# Nanobody mutations against a Pantoea FaeA-like protein

The target was a FaeA-like protein from Pantoea, possibly a single domain of it. Its binding site combined a helical surface with neighbouring loops and strands.

Target sequence: MKNLAYKIQCEAKWNQLQETEKKPKMKDVMMCLIKRQAEGIMTRDVADECDMSIYAARNWLLKLENNGLLKKEPGRKSCKWFIL

Starting nanobody (VHH, 118 residues): EVQLVESGGGVVQPGGSLRLSCAASGFTFRDYDQAWYRQAAGIERELIASINPRGKPHYVDSVKGRFTISRDNSENTMYLQMNSLRAEDTGLYYCARFDDAYGDTIYWGQGTLVTVSS

Backbone model:
């Protein structure tokens, strides 16, 4: 039940985000997150793997967090991101 | 104390050029990613260009081919060469530094105003 509802929520939020940025870059960021869902990922690693500036990577990760699709690990100096 | 001081803003006609500077102090400049953001009236700051410690730039599509970001590590200064300026380039331009060691903190300058009008 949670997985199906979560998947539907993610797809709806994904479609909303289409209108604000180029979709290939958002997909690349989400694939990085899914690939490392157990261990989490640093903002700089997203930037390197997706070939974008660290500023753009941060912006994407904050957008996804603001839309309830991921969270950062609390208490860390360097941000580490996990899917919800 | 980290300081970023922008200069070079002004009033210019469409099609004109400006060169912005960002003088940095209080940190080891060559080790940090730097960026230019701009803020037009009524909207949030937007990233327009960035440059990593090794000099690799990234640009948003709206400025690609018209703007060139660069850095001079011996002068602790980042630059933005803006060519073929348009009215939509009008805004407050901010220098920014990224610091992932402190929770992905962005340090901001005070901004320099660019006005593109006839």
């Amino acid at each position: 039940m949670k997985n199906l509802a979560y998947k539907i929520q993610c797809e709806a939020k994904w479609n909303q985000l289409q209108e604000t940025e180029k979709k290939p870059k958002m997909k690349d960021v989400m694939m990085c997150l899914i690939k490392r869902q157990a261990e989490g990922i640093m903002t700089r690693d997203v930037a390197d793997e997706c070939d974008m500036s660290i500023y753009a990577a941060r912006n994407w990760l904050l957008k996804l967090e603001n839309n309830g699709l991921l969270k950062k690990e609390p208490g860390r100096k360097s941000c580490k991101w996990f899917i919800l | 104390e980290v300081q970023l001081v922008e200069s070079g803003g002004g009033v210019v006609q469409p099609g004109g050029s400006l060169r912005l500077s960002c003088a940095a102090s209080g940190f080891t400049f060559r080790d940090y990613d730097q960026a230019w953001y701009r803020q037009a009236a009524g909207i949030e700051r937007e990233l327009i260009a960035s440059i990593n410690p090794r000099g690799k730039p990234h640009y948003v599509d709206s400025v690609k081919g018209r703007f060139t970001i660069s850095r001079d590590n011996s002068e602790n200064t980042m630059y933005l060469q803006m060519n073929s300026l348009r009215a939509e380039d009008t805004g407050l331009y901010y220098c920014a530094r990224f610091d992932d060691a402190y929770g992905d903190t962005i340090y901001w300058g005070q901004g320099t105003l660019v006005t593109v009008s006839s």

Numbering runs sequentially along each chain and follows no antibody scheme. Every structure and outcome here came from computational prediction, and none was measured in a laboratory.

In the starting design, target Y55 projected from a helix and lay among binder D33, A35, Y37, L47, S50 and F98. Binder D33 and D100 formed salt bridges with target R44, and binder K56 formed one with target D51. Binder F98, D104 and I106, all in CDR3, rested against target R58.

## D33→P and I106→V

Predicted binding after D33→P and I106→V was far weaker than for the starting design. Binder D33, in CDR1, had paired with target R44, touched I54 and Y55, and made a backbone hydrogen bond with Y55. Binder I106 had lain against target R58. The variant could not be placed reliably on the target. Proline removes the charge and restricts the backbone, a plausible cause, although its effect was not separated from that of valine.

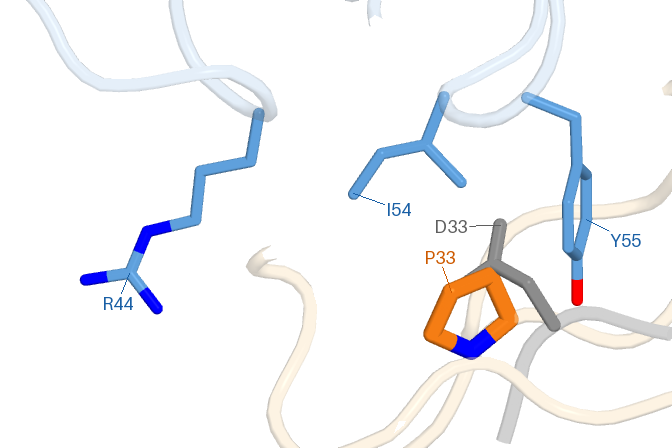
Binder D33→P is shown near target R44, I54 and Y55, with the old side chain gray, the new one orange and target residues blue. Here and below, any dashes link polar atoms that lie close in one sampled model; the text follows the consensus of the predictions, so the two can differ.

## H58→L and F98→W

In the variant with H58→L and F98→W, modelled recognition of the target was far poorer than in the starting design. Binder H58, in CDR2, had covered target M52 and S53, while binder F98 had fitted against target I54, Y55 and R58. No dependable arrangement of the complex emerged. Tryptophan may have been too large, leucine may have lacked a useful flat ring, or both.

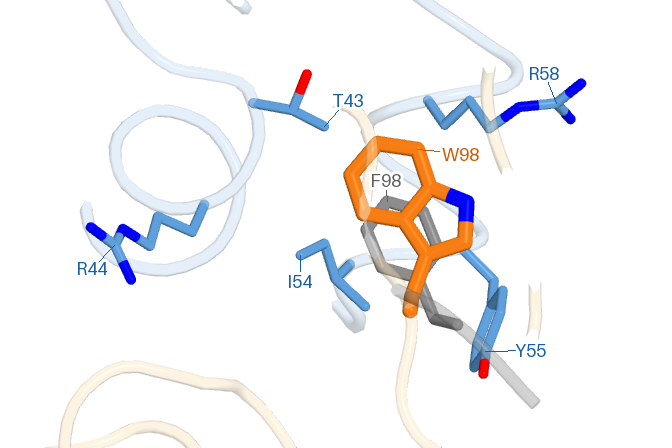
Binder F98→W is shown with target T43, R44, I54, Y55 and R58.

## H58→F and D100→W

The prediction for H58→F with D100→W was impaired binding relative to the start. Binder F58 kept the contacts with target M52 and S53. Binder W100 exchanged the salt bridge with target R44 for packing against T43, I54 and R58. Binder D104 left target T43 and gained salt bridges with R58 and K72, while binder A96 lost its backbone hydrogen bond with target Y55. The gains apparently did not cover the losses, though neither mutation was tested alone.

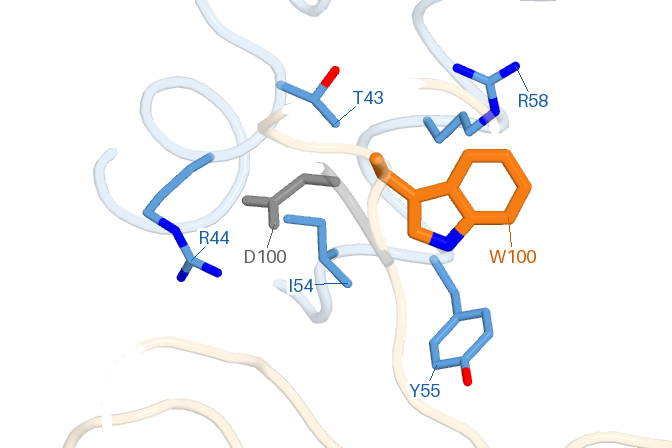
Binder D100→W is shown with target T43, R44, I54, Y55 and R58.

## D100→E and I106→L

The pair D100→E and I106→L outperformed the starting design in predicted binding and was carried forward. Binder E100 kept the salt bridge with target R44, added contact with I54 and formed a backbone-to-backbone hydrogen bond with C79. Binder L106 reached target Y55 as well as R58.

Nearby, binder A101 gained backbone-to-backbone hydrogen bonds with target G75 and K77, and binder D104 traded target T43 and C79 for L62. Glutamate is one methylene longer than aspartate, which may have let CDR3 hold its charge pair while settling against the target loop. The credit nevertheless belonged to the mutations jointly.

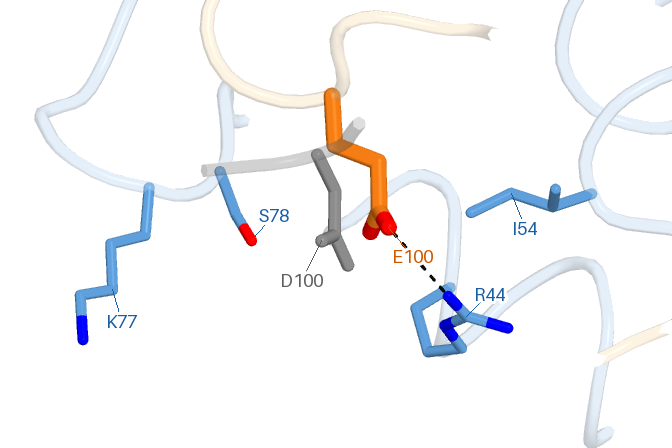
Binder D100→E is shown with target R44, I54, K77 and S78.

## A101→S

For computed binding, A101→S was detrimental compared with the best design so far. Binder A101 had bonded to the backbone of target G75 and K77, whereas serine only skimmed R76, K77 and S78. Binder E100 also lost its backbone bond with target C79, and binder D104 lost packing against target L62 and K72. Despite new hydrogen bonds elsewhere, the added hydroxyl seemed to unsettle the pairing of the loops.

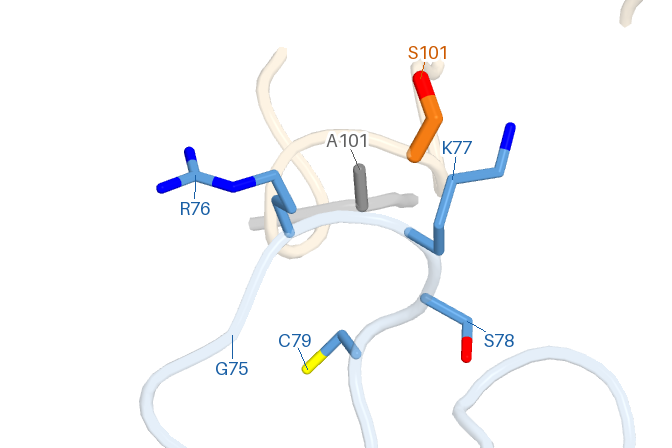
Binder A101→S is shown beside target residues G75 to C79.

## D33→L

Binding after D33→L was predicted to be far weaker, and the variant had no trustworthy position on the target. Leucine resembles aspartate in branching but cannot form its salt bridge with target R44. Because this mutation came alone, it suggested that binder position 33 needed the carboxylate, even with binder E100 available to the same arginine.

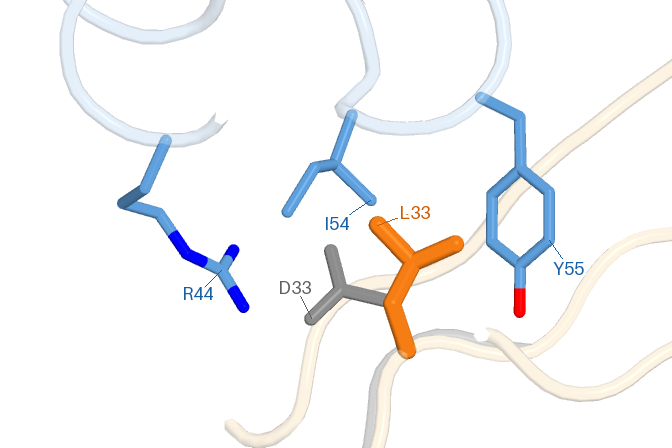
Binder D33→L is laid onto the earlier design's pose, beside target R44, I54 and Y55.

## H58→Y

In the H58→Y variant, predicted recognition improved over the best design so far, and the mutation was kept. Binder Y58 lay against target M52 and S53 just as histidine had, so the contacts did not explain the gain. A larger aromatic ring may simply have covered that patch more fully.

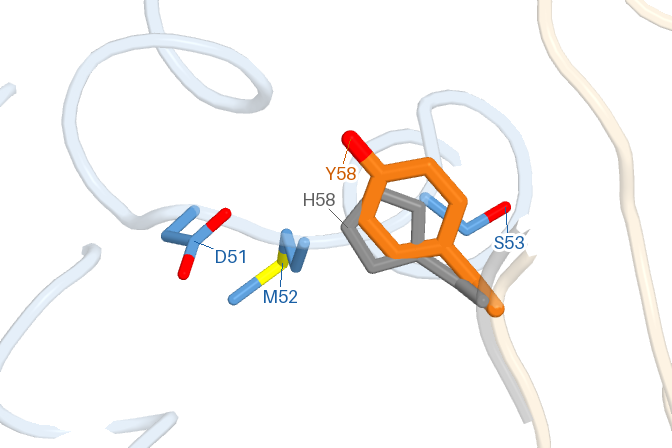
Binder H58→Y is shown with target D51, M52 and S53.

## D33→F and S50→G

Modelling of D33→F with S50→G indicated severely impaired binding, with no reliable placement of the nanobody. Phenylalanine removed the charge facing target R44, and glycine removed the CDR2 side chain that had hydrogen-bonded to target S53 and touched Y55. The earlier D33→L result made the lost acid the likelier cause.

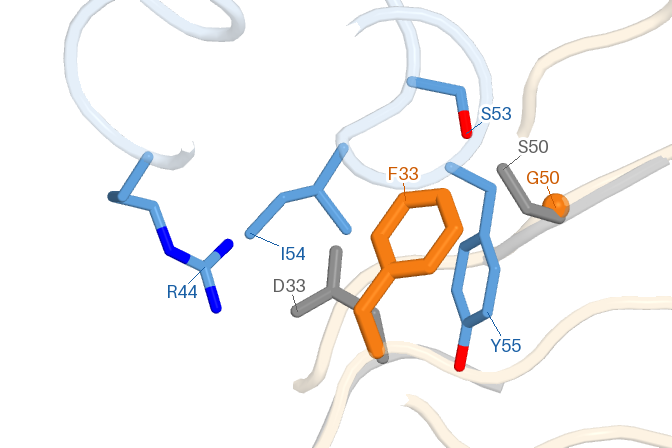
Binder D33→F and S50→G are laid onto the earlier design's pose, near target R44, S53, I54 and Y55.

## S50→H

The mutation S50→H fell far short of the best design so far in predicted binding. Binder S50 had sat close to target S53 and Y55, and with histidine no credible complex was obtained. An imidazole ring was probably too bulky for the space that serine had occupied.

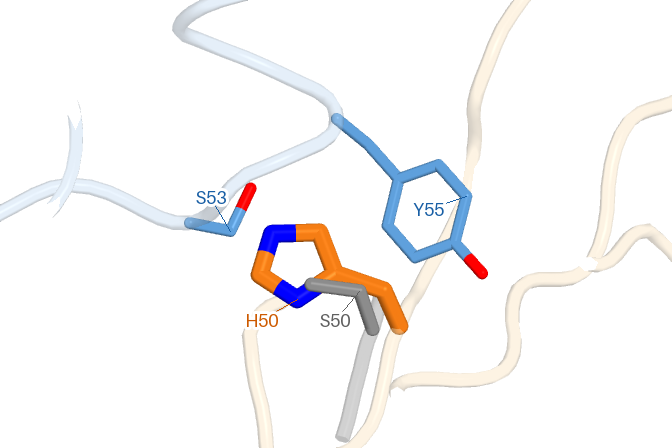
Binder S50→H is shown with target S53 and Y55.

## Y58→L and D104→S

As far as modelled binding went, Y58→L with D104→S was highly detrimental. Binder Y58 had covered target M52 and S53. Binder D104 had formed a salt bridge with target K72, touched L62 and made a backbone hydrogen bond with R58. The variant's placement was too uncertain to assign contacts, and losing either the ring or the charge could have mattered.

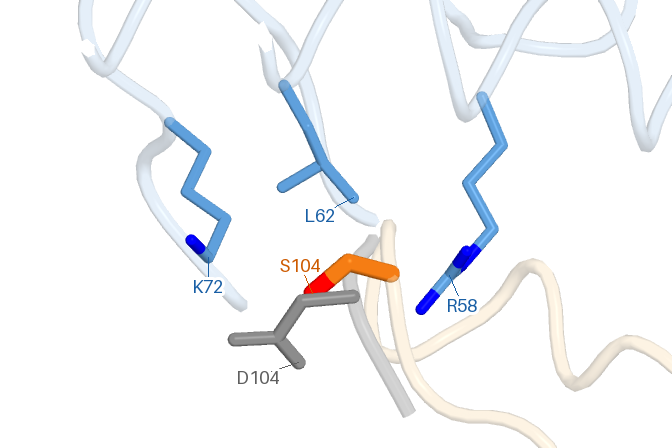
Binder D104→S is shown with target R58, L62 and K72.

## A96→F

Computed binding after A96→F was far weaker. Binder F96 retained the backbone hydrogen bond with target Y55 and added packing against it. However, binder Y37 lost contact with that tyrosine, and binder F98 lost its backbone bond to it along with contact with target T43. New polar contacts from binder E100 and D104 did not compensate. The extra ring probably crowded an already filled pocket.

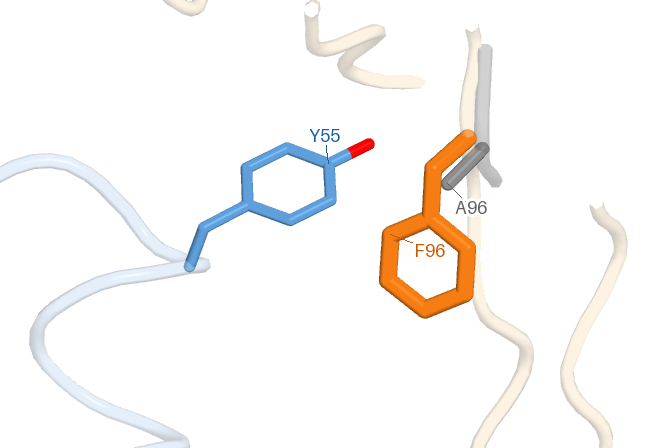
Binder A96→F is shown with target Y55.

## A35→V

In the A35→V variant, predicted recognition was far poorer than in the best design so far. Binder A35 had sat snugly against target Y55, but valine hardly reached it because the nanobody shifted. Binder Y37 gained a hydrogen bond to that tyrosine, while binder D33 lost its hold on it and binder L47 left target A56. Even modest branching seemed too much for this pocket.

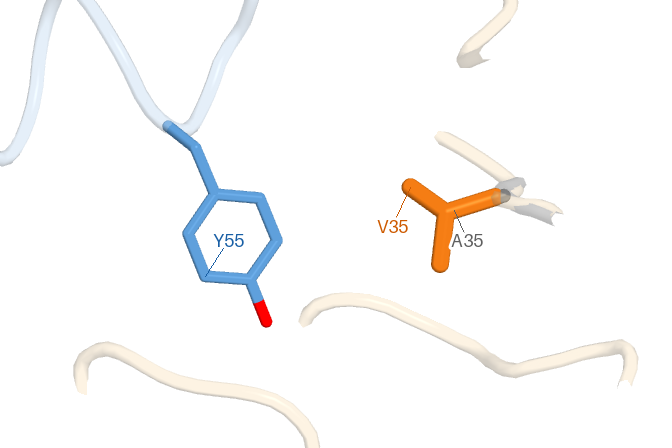
Binder A35→V is shown near target Y55, with the old binder laid onto the new pose.

## S50→G and Y102→R

The prediction for S50→G with Y102→R was essentially unaltered binding, and the pair was not kept. Binder G50 gave up the hydrogen bond with target S53 and the contact with Y55. At binder position 102, in CDR3, tyrosine had only grazed target K72, P74 and C79, and arginine grazed K72 and C79. Either the serine contacts were dispensable or arginine offset their loss.

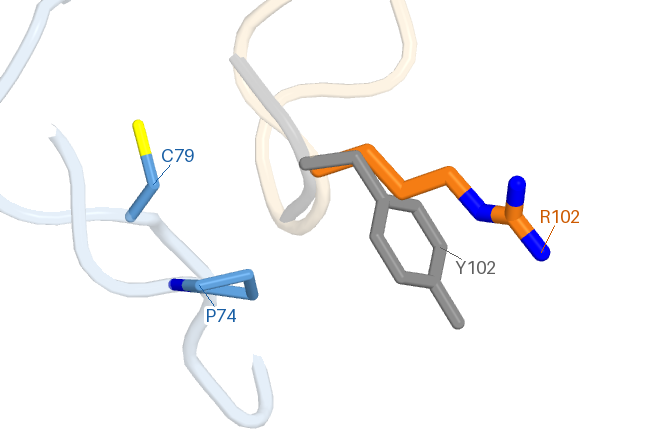
Binder Y102→R is shown with target P74 and C79.

## Q34→I and Y102→R

Together, Q34→I and Y102→R outperformed the best design so far in computed binding, and both were carried forward. Binder position 34 made only marginal contact with target Y55 before and after, and binder R102 remained at the fringe near target K72 and C79. Direct contacts did not account for the gain. Isoleucine might have steadied its neighbours, binder D33 and A35, but neither mutation was isolated.

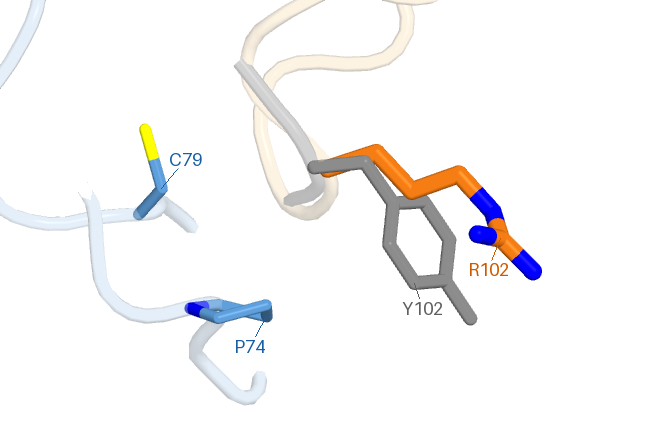
Binder Y102→R is drawn beside target P74 and C79.

## L106→Y

For predicted binding, L106→Y was strongly detrimental. Tyrosine touched target Y55 and R58, as leucine had, but binder L47 lost contact with target A56 and binder S50 lost its hydrogen bond with target S53. The larger side chain may have pushed on one side of the interface and loosened the other.

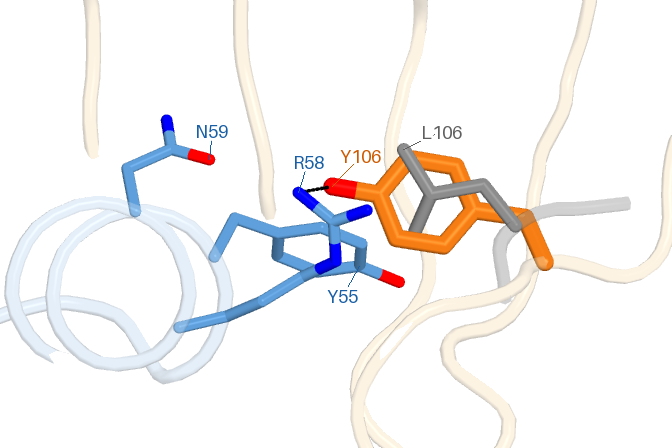
Binder L106→Y is shown with target Y55, R58 and N59.

## E100→I and G103→N

Binding after E100→I and G103→N was expected to be far weaker. Binder I100 touched target S78 but lost the salt bridge with R44, the contact with I54 and the backbone bond with C79. Binder N103, like glycine, made only glancing contacts. Binder A101 also lost its backbone bonds with target G75 and K77. Removing the charge, the flexible glycine or both probably loosened CDR3 from the target loop.

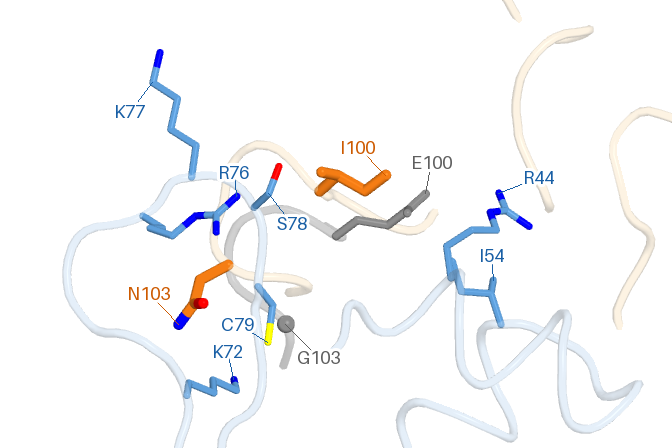
Binder E100→I and G103→N are shown with target R44, I54, K72 and R76 to C79.

## R97→L

In the R97→L variant, modelled recognition was about equal to that of the best design so far, and arginine was retained. Both side chains at binder position 97 scarcely met target Y55, which may explain why a large chemical change had so little effect.

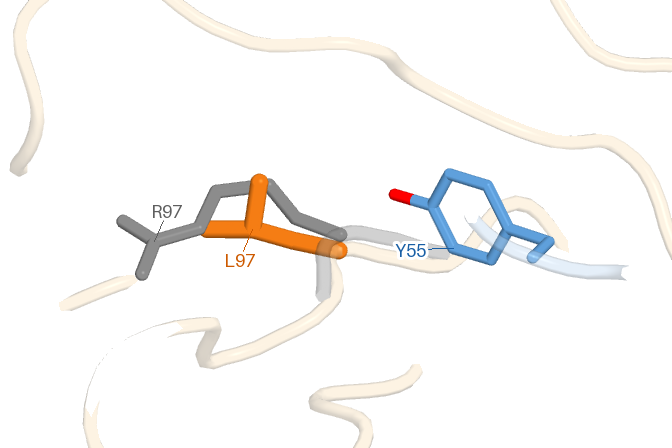
Binder R97→L is shown with target Y55.

## F98→L

Modelling of F98→L indicated impaired binding. Leucine preserved the contacts with target I54, Y55 and R58, including the backbone hydrogen bond with Y55, but no longer reached T43. Binder D104 also lost contact with target L62. The smaller side chain apparently filled this space less completely than phenylalanine.

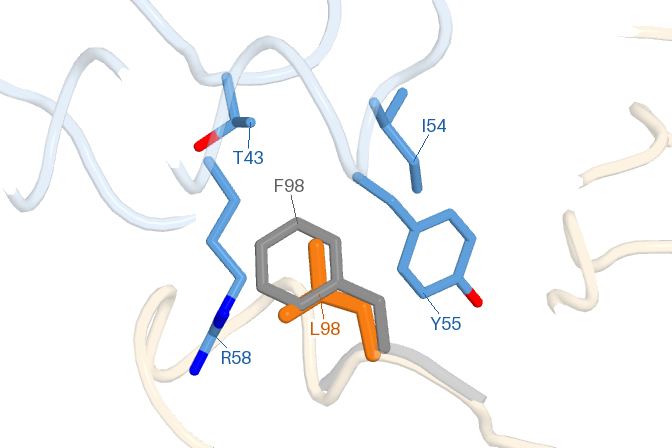
Binder F98→L is shown with target T43, I54, Y55 and R58.

## The final design

The best design overall carried Q34→I, H58→Y, D100→E, Y102→R and I106→L. Its predicted binding was far better than that of the start, and its interface was modelled with confidence.

Final sequence: EVQLVESGGGVVQPGGSLRLSCAASGFTFRDYDIAWYRQAAGIERELIASINPRGKPYYVDSVKGRFTISRDNSENTMYLQMNSLRAEDTGLYYCARFDEARGDTLYWGQGTLVTVSS

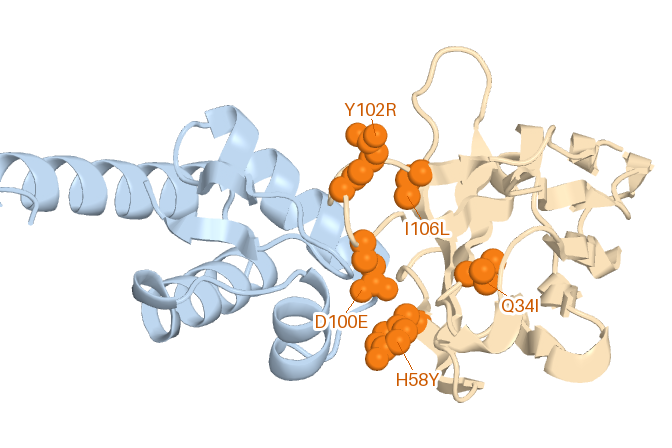
The whole final complex is shown with the target pale blue, the binder pale orange and the side chains that differ from the start as orange spheres.

## What this target wants from a binder

The predictions favored a closely fitted pocket around target Y55, formed by binder A35, Y37, L47, S50, A96, F98 and L106. Binder positions 35, 50 and 96 did best when small, 98 as phenylalanine and 106 as leucine. Added bulk was the thing to avoid: A35→V, S50→H, A96→F and L106→Y each sharply weakened predicted binding.

Around the pocket, the predictions favored acids facing the target's basic residues, with binder D33 and E100 at target R44 and binder D104 at target K72. Only for D33 was removal of the charge tested alone. Binder K56 paired with target D51 but was never varied.

At the edges, they favored tyrosine at binder position 58, over target M52 and S53, and alanine rather than serine at binder position 101, where CDR3 paired with the backbone of target G75, K77 and C79. Binder I34 and R102 helped as a pair for reasons the contacts left open. Overall, the favored designs left room for target Y55, kept the acids beside target R44 and preserved the backbone pairing between the loops.